The target is a glutaredoxin domain-containing protein from Bacillariophyta.

Target sequence: MSEAKKLIVLVSNGCHDRTQSSNQEKAQSWFLSRKVPMIIVDGMDANQREKRNELFEISGIRGNYPQFFFEDKEGSISFFGSFEKIEQLNETSGLPAEVLAQHPEIETWEKVFGSVVESFE

Starting nanobody sequence: QVQLQESGGGLVQPGGSLRLSCAASGSILGLNAVGWYRQPPGKQREWVATILPSDKPLYADSVKGRFAISRDNAKNTVYLQMNDLKPEDTAVYYCNAIQGSAQSWGQGTQVTVSS

Predicted starting complex, target first:
């Protein structure tokens, strides 16, 4: 279902892991360049601790950043994936239509993120 | 912008093999996809094969099972191994690379399959 949804990105803006820090920057850059709006939840922000813990419960993953979630118009949040999922979508973005027509099994960036909105109104 | 140079074309008999090379002037790791296209005489250019940064290959139906695309990151080179060549494979073969929204093309290398 291509229903409108919001994208939540769980990050850590004090992460000592250089790979996770680099992955956060890459993913955010890819979303920004494609004008996909994001709701950033910073796991190091004390004011967002309760929201962070909710997201950890939904994904079942703690302390591994970034994490990506969708929120529907009813406010229900689902786990989409970690950085590897976004990286896979990025590598197939921009493939010519001729290529995609012969490989319909490829999940595309637009199919996944084309329904992401800043607000449900 | 990356510069691409194809090599390895030539004249080969039906059933024969050739390996094409596409050398990049910059790091191939910075590219989203590298592919091969071909333009047969008097026809429009058509897609042949693409290799993704993950090394996942994609093939056009017309070449599946006969062609293999591969990458050597240390040499900044993508290869197209062409086996069981047929007269219908006669074309100018072009290398193409995608980086962001930009595409780069090589000048092409002629492959002729004829007795």
């Amino acid at each position: 279902m291509s229903e409108a949804k919001k994208l939540i990105v769980l990050v850590s803006n004090g992460c000592h892991d250089r790979t996770q820090s680099s992955n956060q920057e890459k993913a955010q850059s890819w979303f920004l360049s494609r004008k996909v709006p994001m709701i950033i939840v910073d796991g190091m922000d004390a004011n967002q601790r309760e929201k962070r813990n909710e997201l950890f419960e939904i994904s079942g993953i703690r302390g591994n950043y970034p994490q990506f979630f969708f929120e529907d118009k009813e406010g229900s949040i689902s786990f989409f994936g970690s950085f590897e999922k976004i990286e896979q979508l990025n590598e197939t973005s921009g493939l010519p239509a001729e290529v995609l027509a012969q490989h319909p099994e490829i999940e595309t960036w637009e199919k996944v993120f084309g329904s992401v909105v800043e607000s449900f109104e | 912008q990356v510069q691409l140079q194809e090599s390895g074309g030539g004249l080969v008999q039906p059933g024969g093999s050739l390996r094409l090379s596409c050398a990049a002037s910059g790091s191939i790791l910075g590219l989203n996809a590298v592919g091969w296209y071909r333009q047969p005489p008097g026809k429009q250019r058509e897609w042949v094969a693409t290799i993704l940064p993950s090394d996942k290959p994609l093939y056009a139906d017309s070449v599946k099972g006969r062609f293999a695309i591969s990458r050597d990151n240390a040499k900044n080179t993508v290869y197209l191994q062409m086996n069981d060549l047929k007269p219908e494979d006669t074309a100018v073969y072009y290398c193409n690379a995608i980086q962001g929204s930009a595409q780069s093309w090589g000048q092409g290398t002629q492959v002729t399959v004829s007795s």

All structures and binding effects described here are computed predictions, not measurements.

On the matter of L58F/Y59R/I98T, predicted binding suffers badly. In the starting nanobody, CDR2 residue L58 rests against target H103 and I106, Y59 makes a backbone hydrogen bond to that histidine, and I98 in CDR3 lies on target P96. The mutant cannot be placed reliably, and no single substitution can be blamed. The starting design remains the parent, the best design so far, from which each mutant is made.

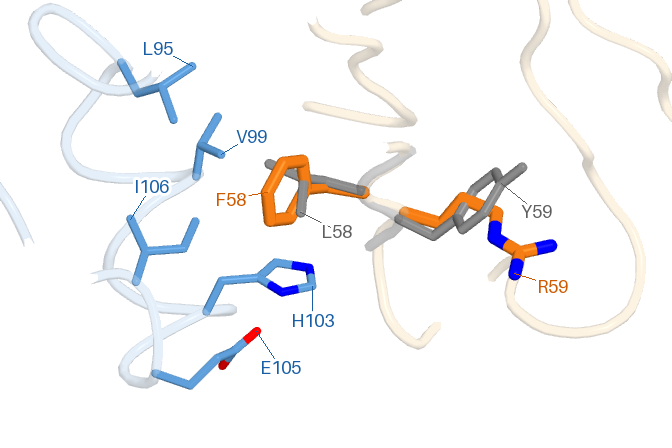
L58F and Y59R overlaid on the parent's pose near target H103 and I106, with old side chains gray, new ones orange and target residues blue. Dashes in these pictures mark polar contacts in a single prediction; the text goes by what most predictions agree on, which may be fewer bonds.

A33V/P53N/I98S is predicted to weaken binding sharply. In the parent, A33 in CDR1 grazes target L95 and P53 in CDR2 leans on target E91. The mutant has no dependable binding mode. Like the previous one, it puts a small polar residue at binder position 98, which may cost hydrophobic contact with target P96.

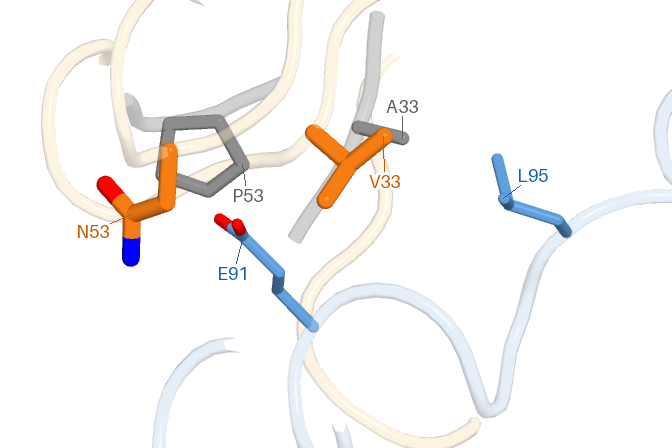
P53N and A33V beside target E91 and L95.

Under S54T, the interface is expected to become far weaker. Binder S54 holds target E91 through both backbone and side-chain hydrogen bonds. Threonine keeps the hydroxyl, yet no convincing complex forms, suggesting that its extra methyl group does not fit this CDR2 geometry.

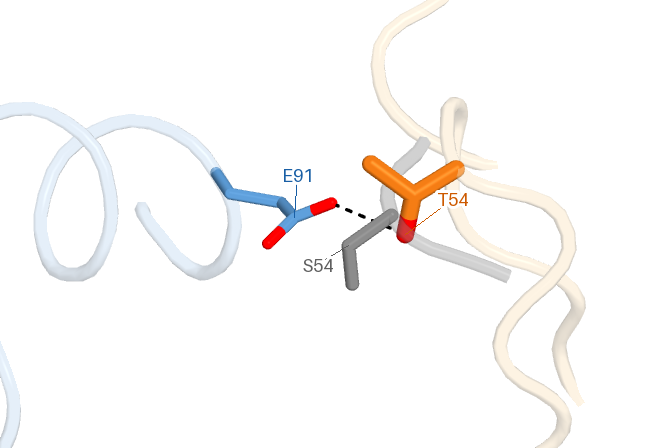
S54T beside target E91.

With L52I/Y59N, modelled binding suffers. Binder N59 preserves the backbone bond to target H103. However, where L52 nestles against target E91 and L95, I52 only brushes L95. Isoleucine branches closer to the backbone than leucine, so the likely problem is shape rather than hydrophobicity.

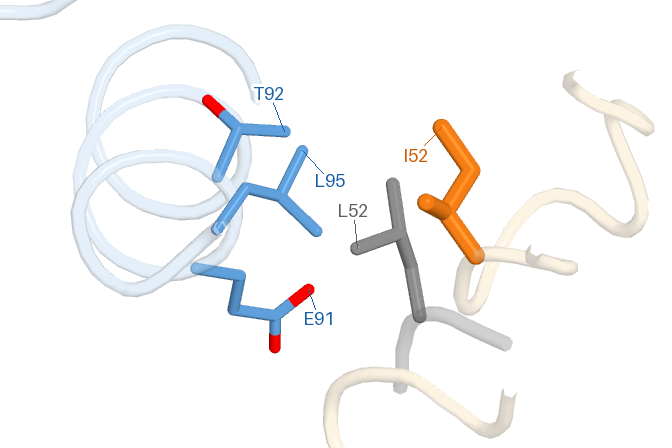
L52I among target E91, T92 and L95.

T50R/L52M/Y59F greatly weakens computed binding, leaving the nanobody's position uncertain. The parent's T50, in CDR2, sits just within reach of target L95 and V99. A long, charged arginine is plausibly a poor match for that nonpolar surface, though replacing binder L52 could matter as much.

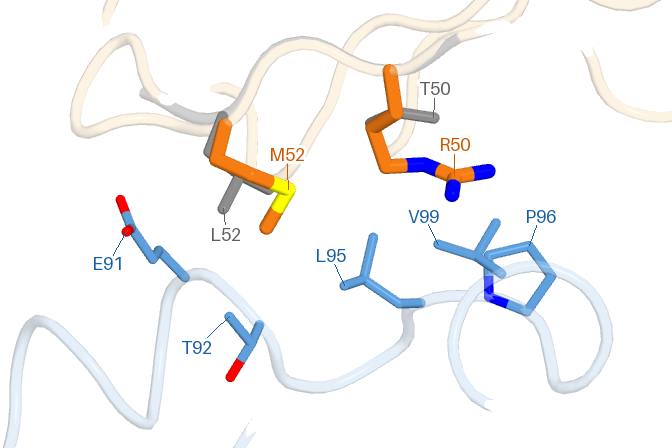
L52M and T50R overlaid on the parent's pose near target E91, L95 and V99.

Under P53K, the predicted interface becomes much weaker. Lysine might seem a natural partner for target E91, which the binder's proline touches, but the mutant finds no settled placement. A nearby opposite charge is evidently not enough, and the contacts do not reveal why.

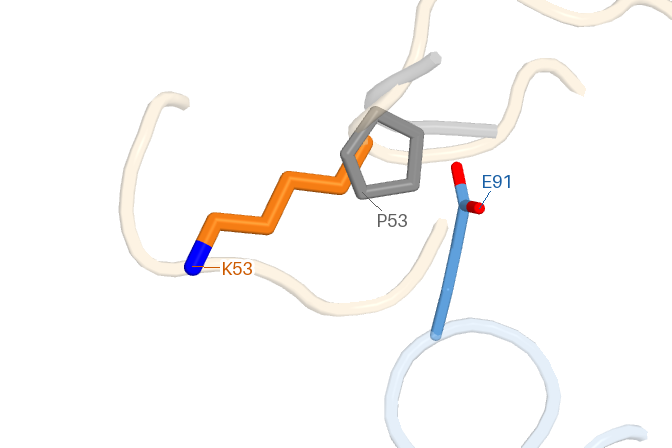
P53K beside target E91.

As for L29A/P53Q/K56R, predicted binding is essentially unaffected. Binder position 29, in CDR1, has no lasting contact before or after. Q53 touches target E91 more lightly than proline does, while R56 in CDR2 forms a salt bridge to target E105 that lysine lacks. A loss and a gain may cancel, and the parent stays as it is.

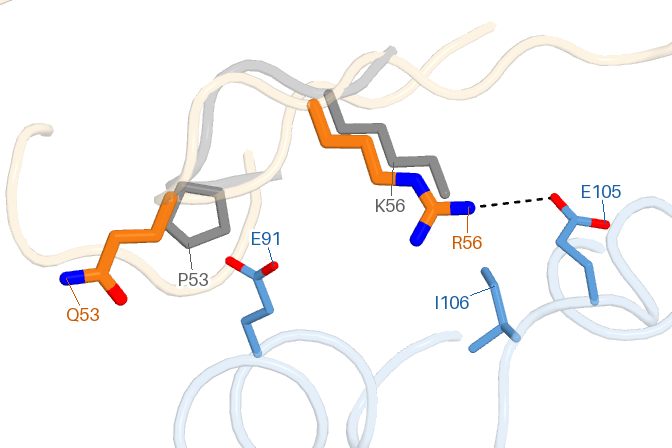
P53Q and K56R with target E91, E105 and I106.

L52Q/P53S/Y59I is expected to weaken binding severely. The parent's L52 and P53 both lie against target E91, with L52 also covering target L95. No trustworthy complex emerges for the mutant. Polar glutamine may be a poor substitute at that hydrophobic contact, although its effect is not isolated.

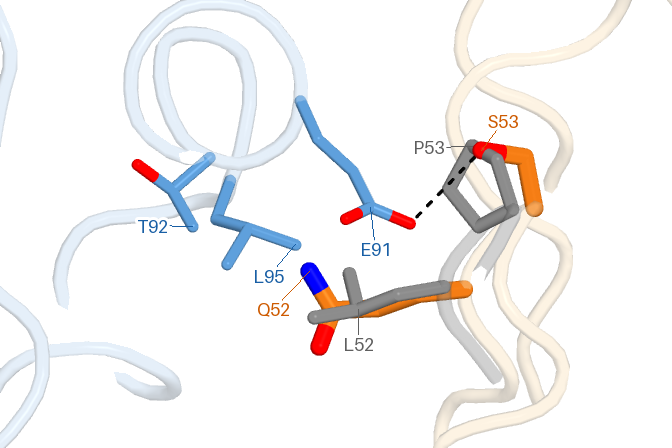
L52Q and P53S near target E91, T92 and L95.

Under K56R/Y59Q, the modelled interface becomes stronger, and this mutant becomes the parent. Binder Q59 retains the backbone bond to target H103. R56 replaces an unengaged lysine and skims target E91, T92, E105 and I106. Arginine may suit this acidic neighborhood, but no salt bridge appears here, and such light contacts explain the gain only partly.

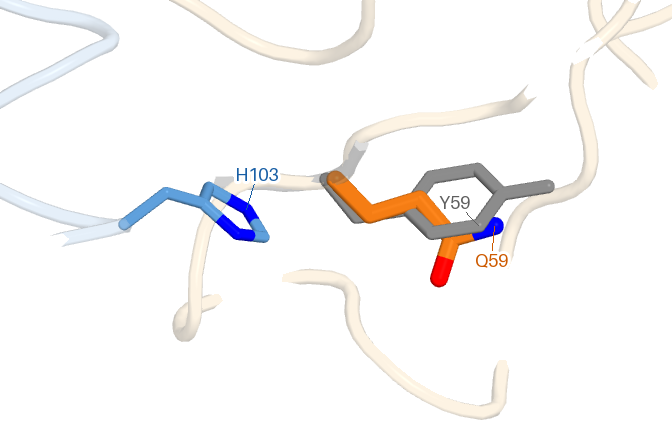
Y59Q beside target H103.

In the case of L52R, computed binding suffers heavily. The binder's leucine fits against target E91 and L95, whereas the arginine mutant cannot be positioned with confidence. Any attraction to the glutamate is probably outweighed by the cost of forcing a larger, charged group into a nonpolar contact.

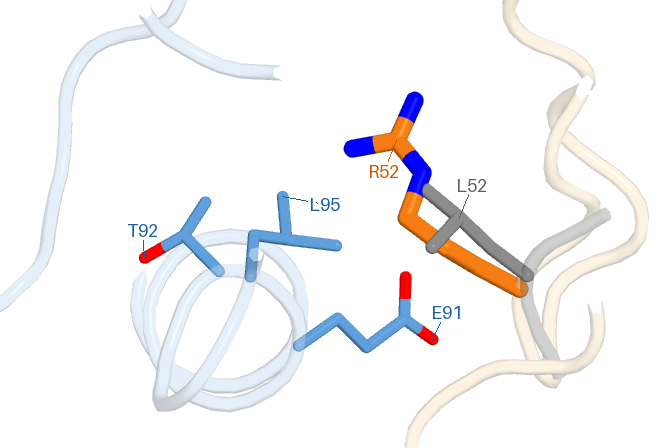
L52R among target E91, T92 and L95.

P53Q/G100D/S101Y improves predicted binding. Previously idle CDR3 positions now engage: D100 forms a salt bridge with target R34, and Y101 lays its ring against target R34, S93, G94 and E110 while hydrogen bonding to E110. Binder Q53 makes a backbone hydrogen bond to target E91. Elsewhere, N32 in CDR1 comes against E91 and hydrogen bonds to target S93 and the N90 backbone, while binder I98 leaves target P96. The broader CDR3 footprint is a plausible source of the gain, and all three substitutions pass into the new parent.

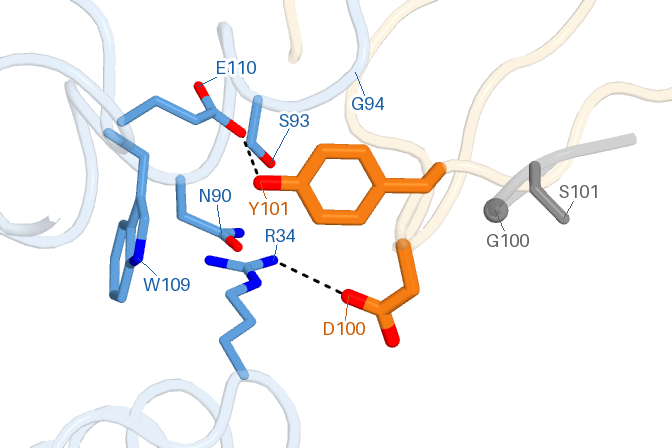
S101Y and G100D with target R34, S93, G94 and E110.

Under S54R, the interface is predicted to become far weaker. Arginine does form a salt bridge with target E91, but it gives up serine's backbone and side-chain hydrogen bonds. Binder N32 also loses its packing against E91, although I98 returns to target P96. Together with S54T, this suggests that serine's compact fit matters more than charge pairing.

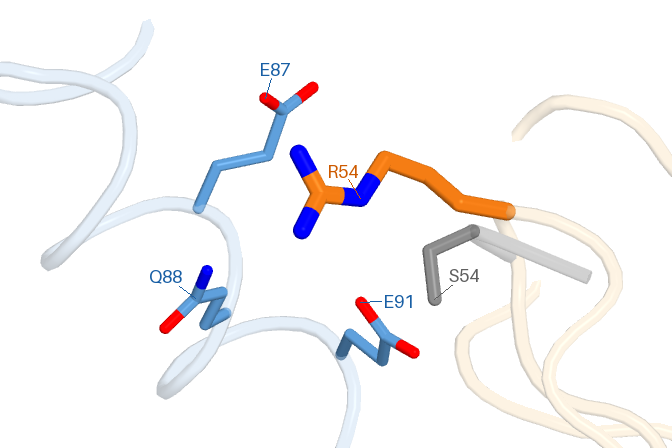
S54R near target E87, Q88 and E91.

With N32D/R56S/Y101Q, modelled binding suffers greatly. Binder D32 still touches target E91 but lacks the hydrogen bonds to N90 and S93, and S56 drops the salt bridge that the parent's R56 now makes with target E105. Q101 keeps only target G94 from tyrosine's broad footprint, and the bridge from binder D100 to target R34 disappears too. The damage spans all three loops.

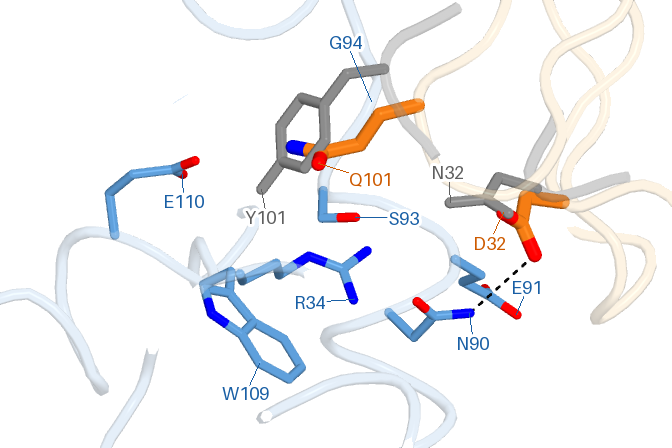
Y101Q and N32D with target R34, N90, E91, S93, G94 and E110.

Q59A/Y101F weakens computed binding. Binder A59 maintains the backbone bond to target H103. F101 still lies against target R34, S93 and G94 but loses E110, and binder N32 loses its hydrogen bond to S93. This points to a role for the tyrosine hydroxyl, though the alanine may also contribute.

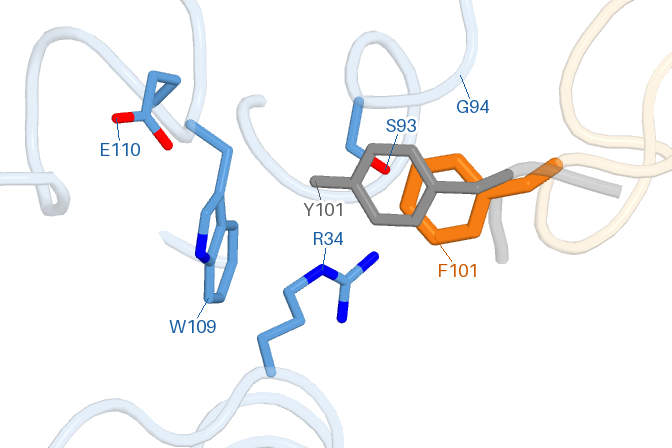
Y101F with target R34, S93, G94 and E110.

Under N32H/L58W/D100I, the interface is expected to become much weaker, with no clear bound arrangement. Isoleucine cannot replace binder D100's salt bridge to target R34. Tryptophan may be too bulky where L58 meets target H103 and I106, and histidine may not reproduce N32's hydrogen bonds to target N90 and S93.

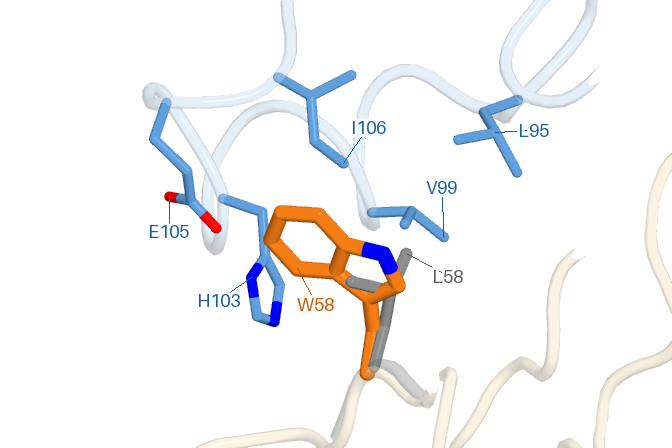
L58W overlaid on the parent's pose near target V99, H103 and I106.

On the matter of Q103H, in the binder's CDR3, predicted binding improves. Glutamine only grazes target P96, whereas histidine sits against it and hydrogen bonds to the backbone of target G94. A flat ring with polar nitrogens seems well suited to a proline beside exposed backbone. Although binder N32 loses its bond to target S93, this mutant becomes the parent.

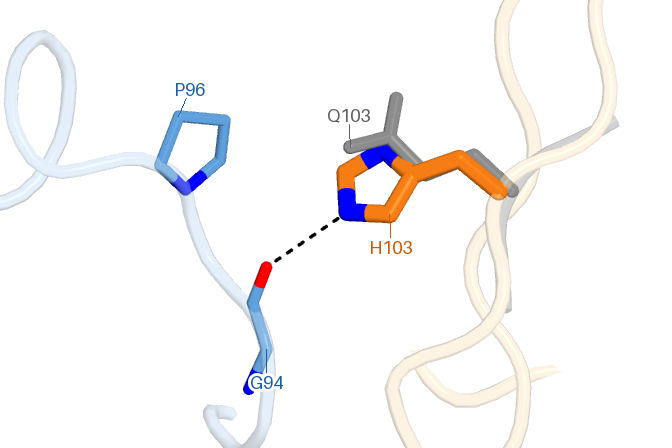
Binder Q103H beside target G94 and P96.

Q59Y has no appreciable effect on modelled binding, and the parent keeps Q59. Both residues make the same backbone bond to target H103, which needs no particular side chain. This reversion hints that K56R drives the earlier gain from K56R/Y59Q, although the surrounding sequence now differs.

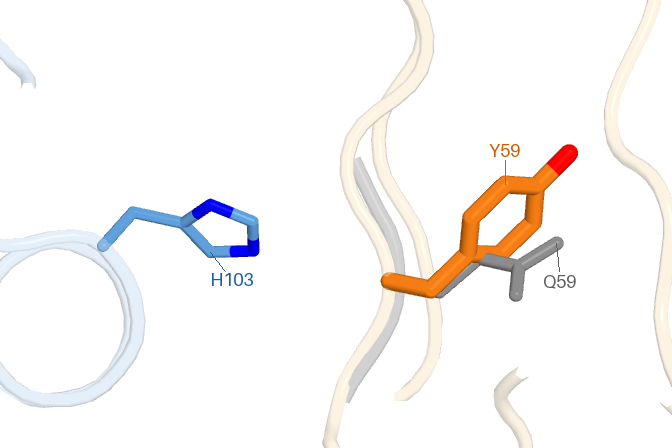
Q59Y beside target H103.

Under N32Y/R56N/H103R, the computed interface becomes far weaker, and the mutant has no reliable placement. Neutral asparagine cannot supply binder R56's salt bridge to target E105, and arginine removes the binder ring that fits against target G94 and P96. Tyrosine may also crowd the spot where N32 meets target E91.

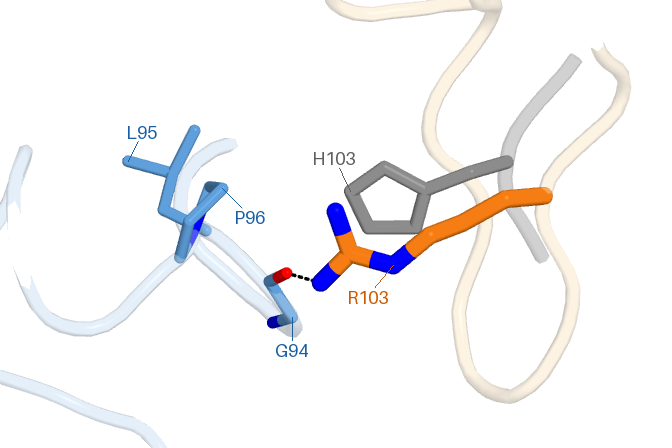
Binder H103R near target G94, L95 and P96.

As for L52I/L58I/D100N, predicted binding suffers severely, however conservative the substitutions look. In the parent, L52 fits against target E91, T92 and L95, L58 meets target H103 and I106, and D100 pairs with target R34. No credible complex remains, perhaps because altered branching at both leucines compounds the loss of charge.

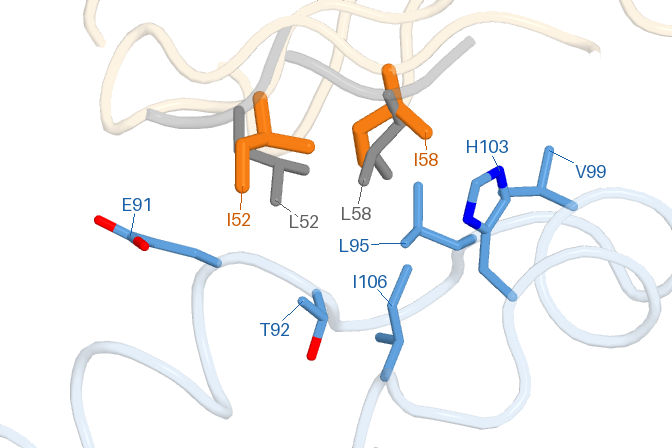
L58I and L52I with target E91, T92, L95, H103 and I106.

The best design overall carries P53Q/K56R/Y59Q/G100D/S101Y/Q103H and is predicted to bind far better than the starting nanobody, with a confidently modelled interface.

Final sequence: QVQLQESGGGLVQPGGSLRLSCAASGSILGLNAVGWYRQPPGKQREWVATILQSDRPLQADSVKGRFAISRDNAKNTVYLQMNDLKPEDTAVYYCNAIQDYAHSWGQGTQVTVSS

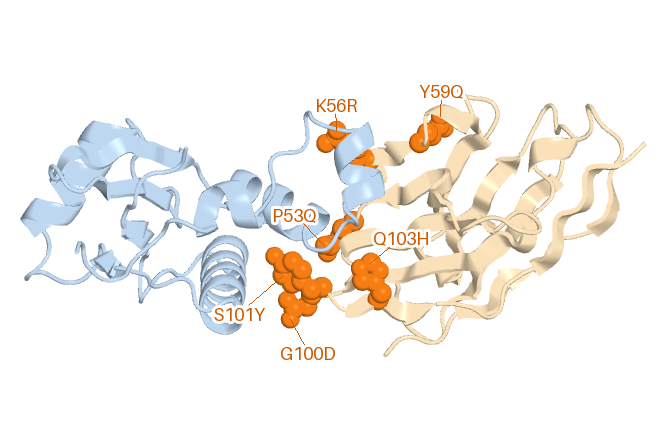
The final complex, with the target pale blue, the binder pale orange and side chains that differ from the start as orange spheres.

Against this target, the predictions favor a closely fitted CDR2. Binder S54 hydrogen bonds to target E91, supported by Q53's backbone bond and by N32 from CDR1. Leucines at binder positions 52 and 58 cover the patches around target L95 and I106, and arginine at 56 reaches target E105. Position 59 bonds through its backbone and accepts glutamine or tyrosine. Framework residues W47 and D61, never varied, hold the target between E98 and H103.

In CDR3, the predictions favor a hydrophobic I98 against target G94 and L95, an acidic residue at 100 for target R34, a tyrosine at 101 that can hydrogen bond to target E110, and a histidine at 103 against target G94 and P96. Of these, only the histidine is tested alone. They disfavor positive charges at binder positions 52 to 54 despite the nearby glutamate, added bulk at 54, and probably any reshaping of the two leucines. The predicted gains come from preserving that core while bringing poorly engaged loop positions into contact.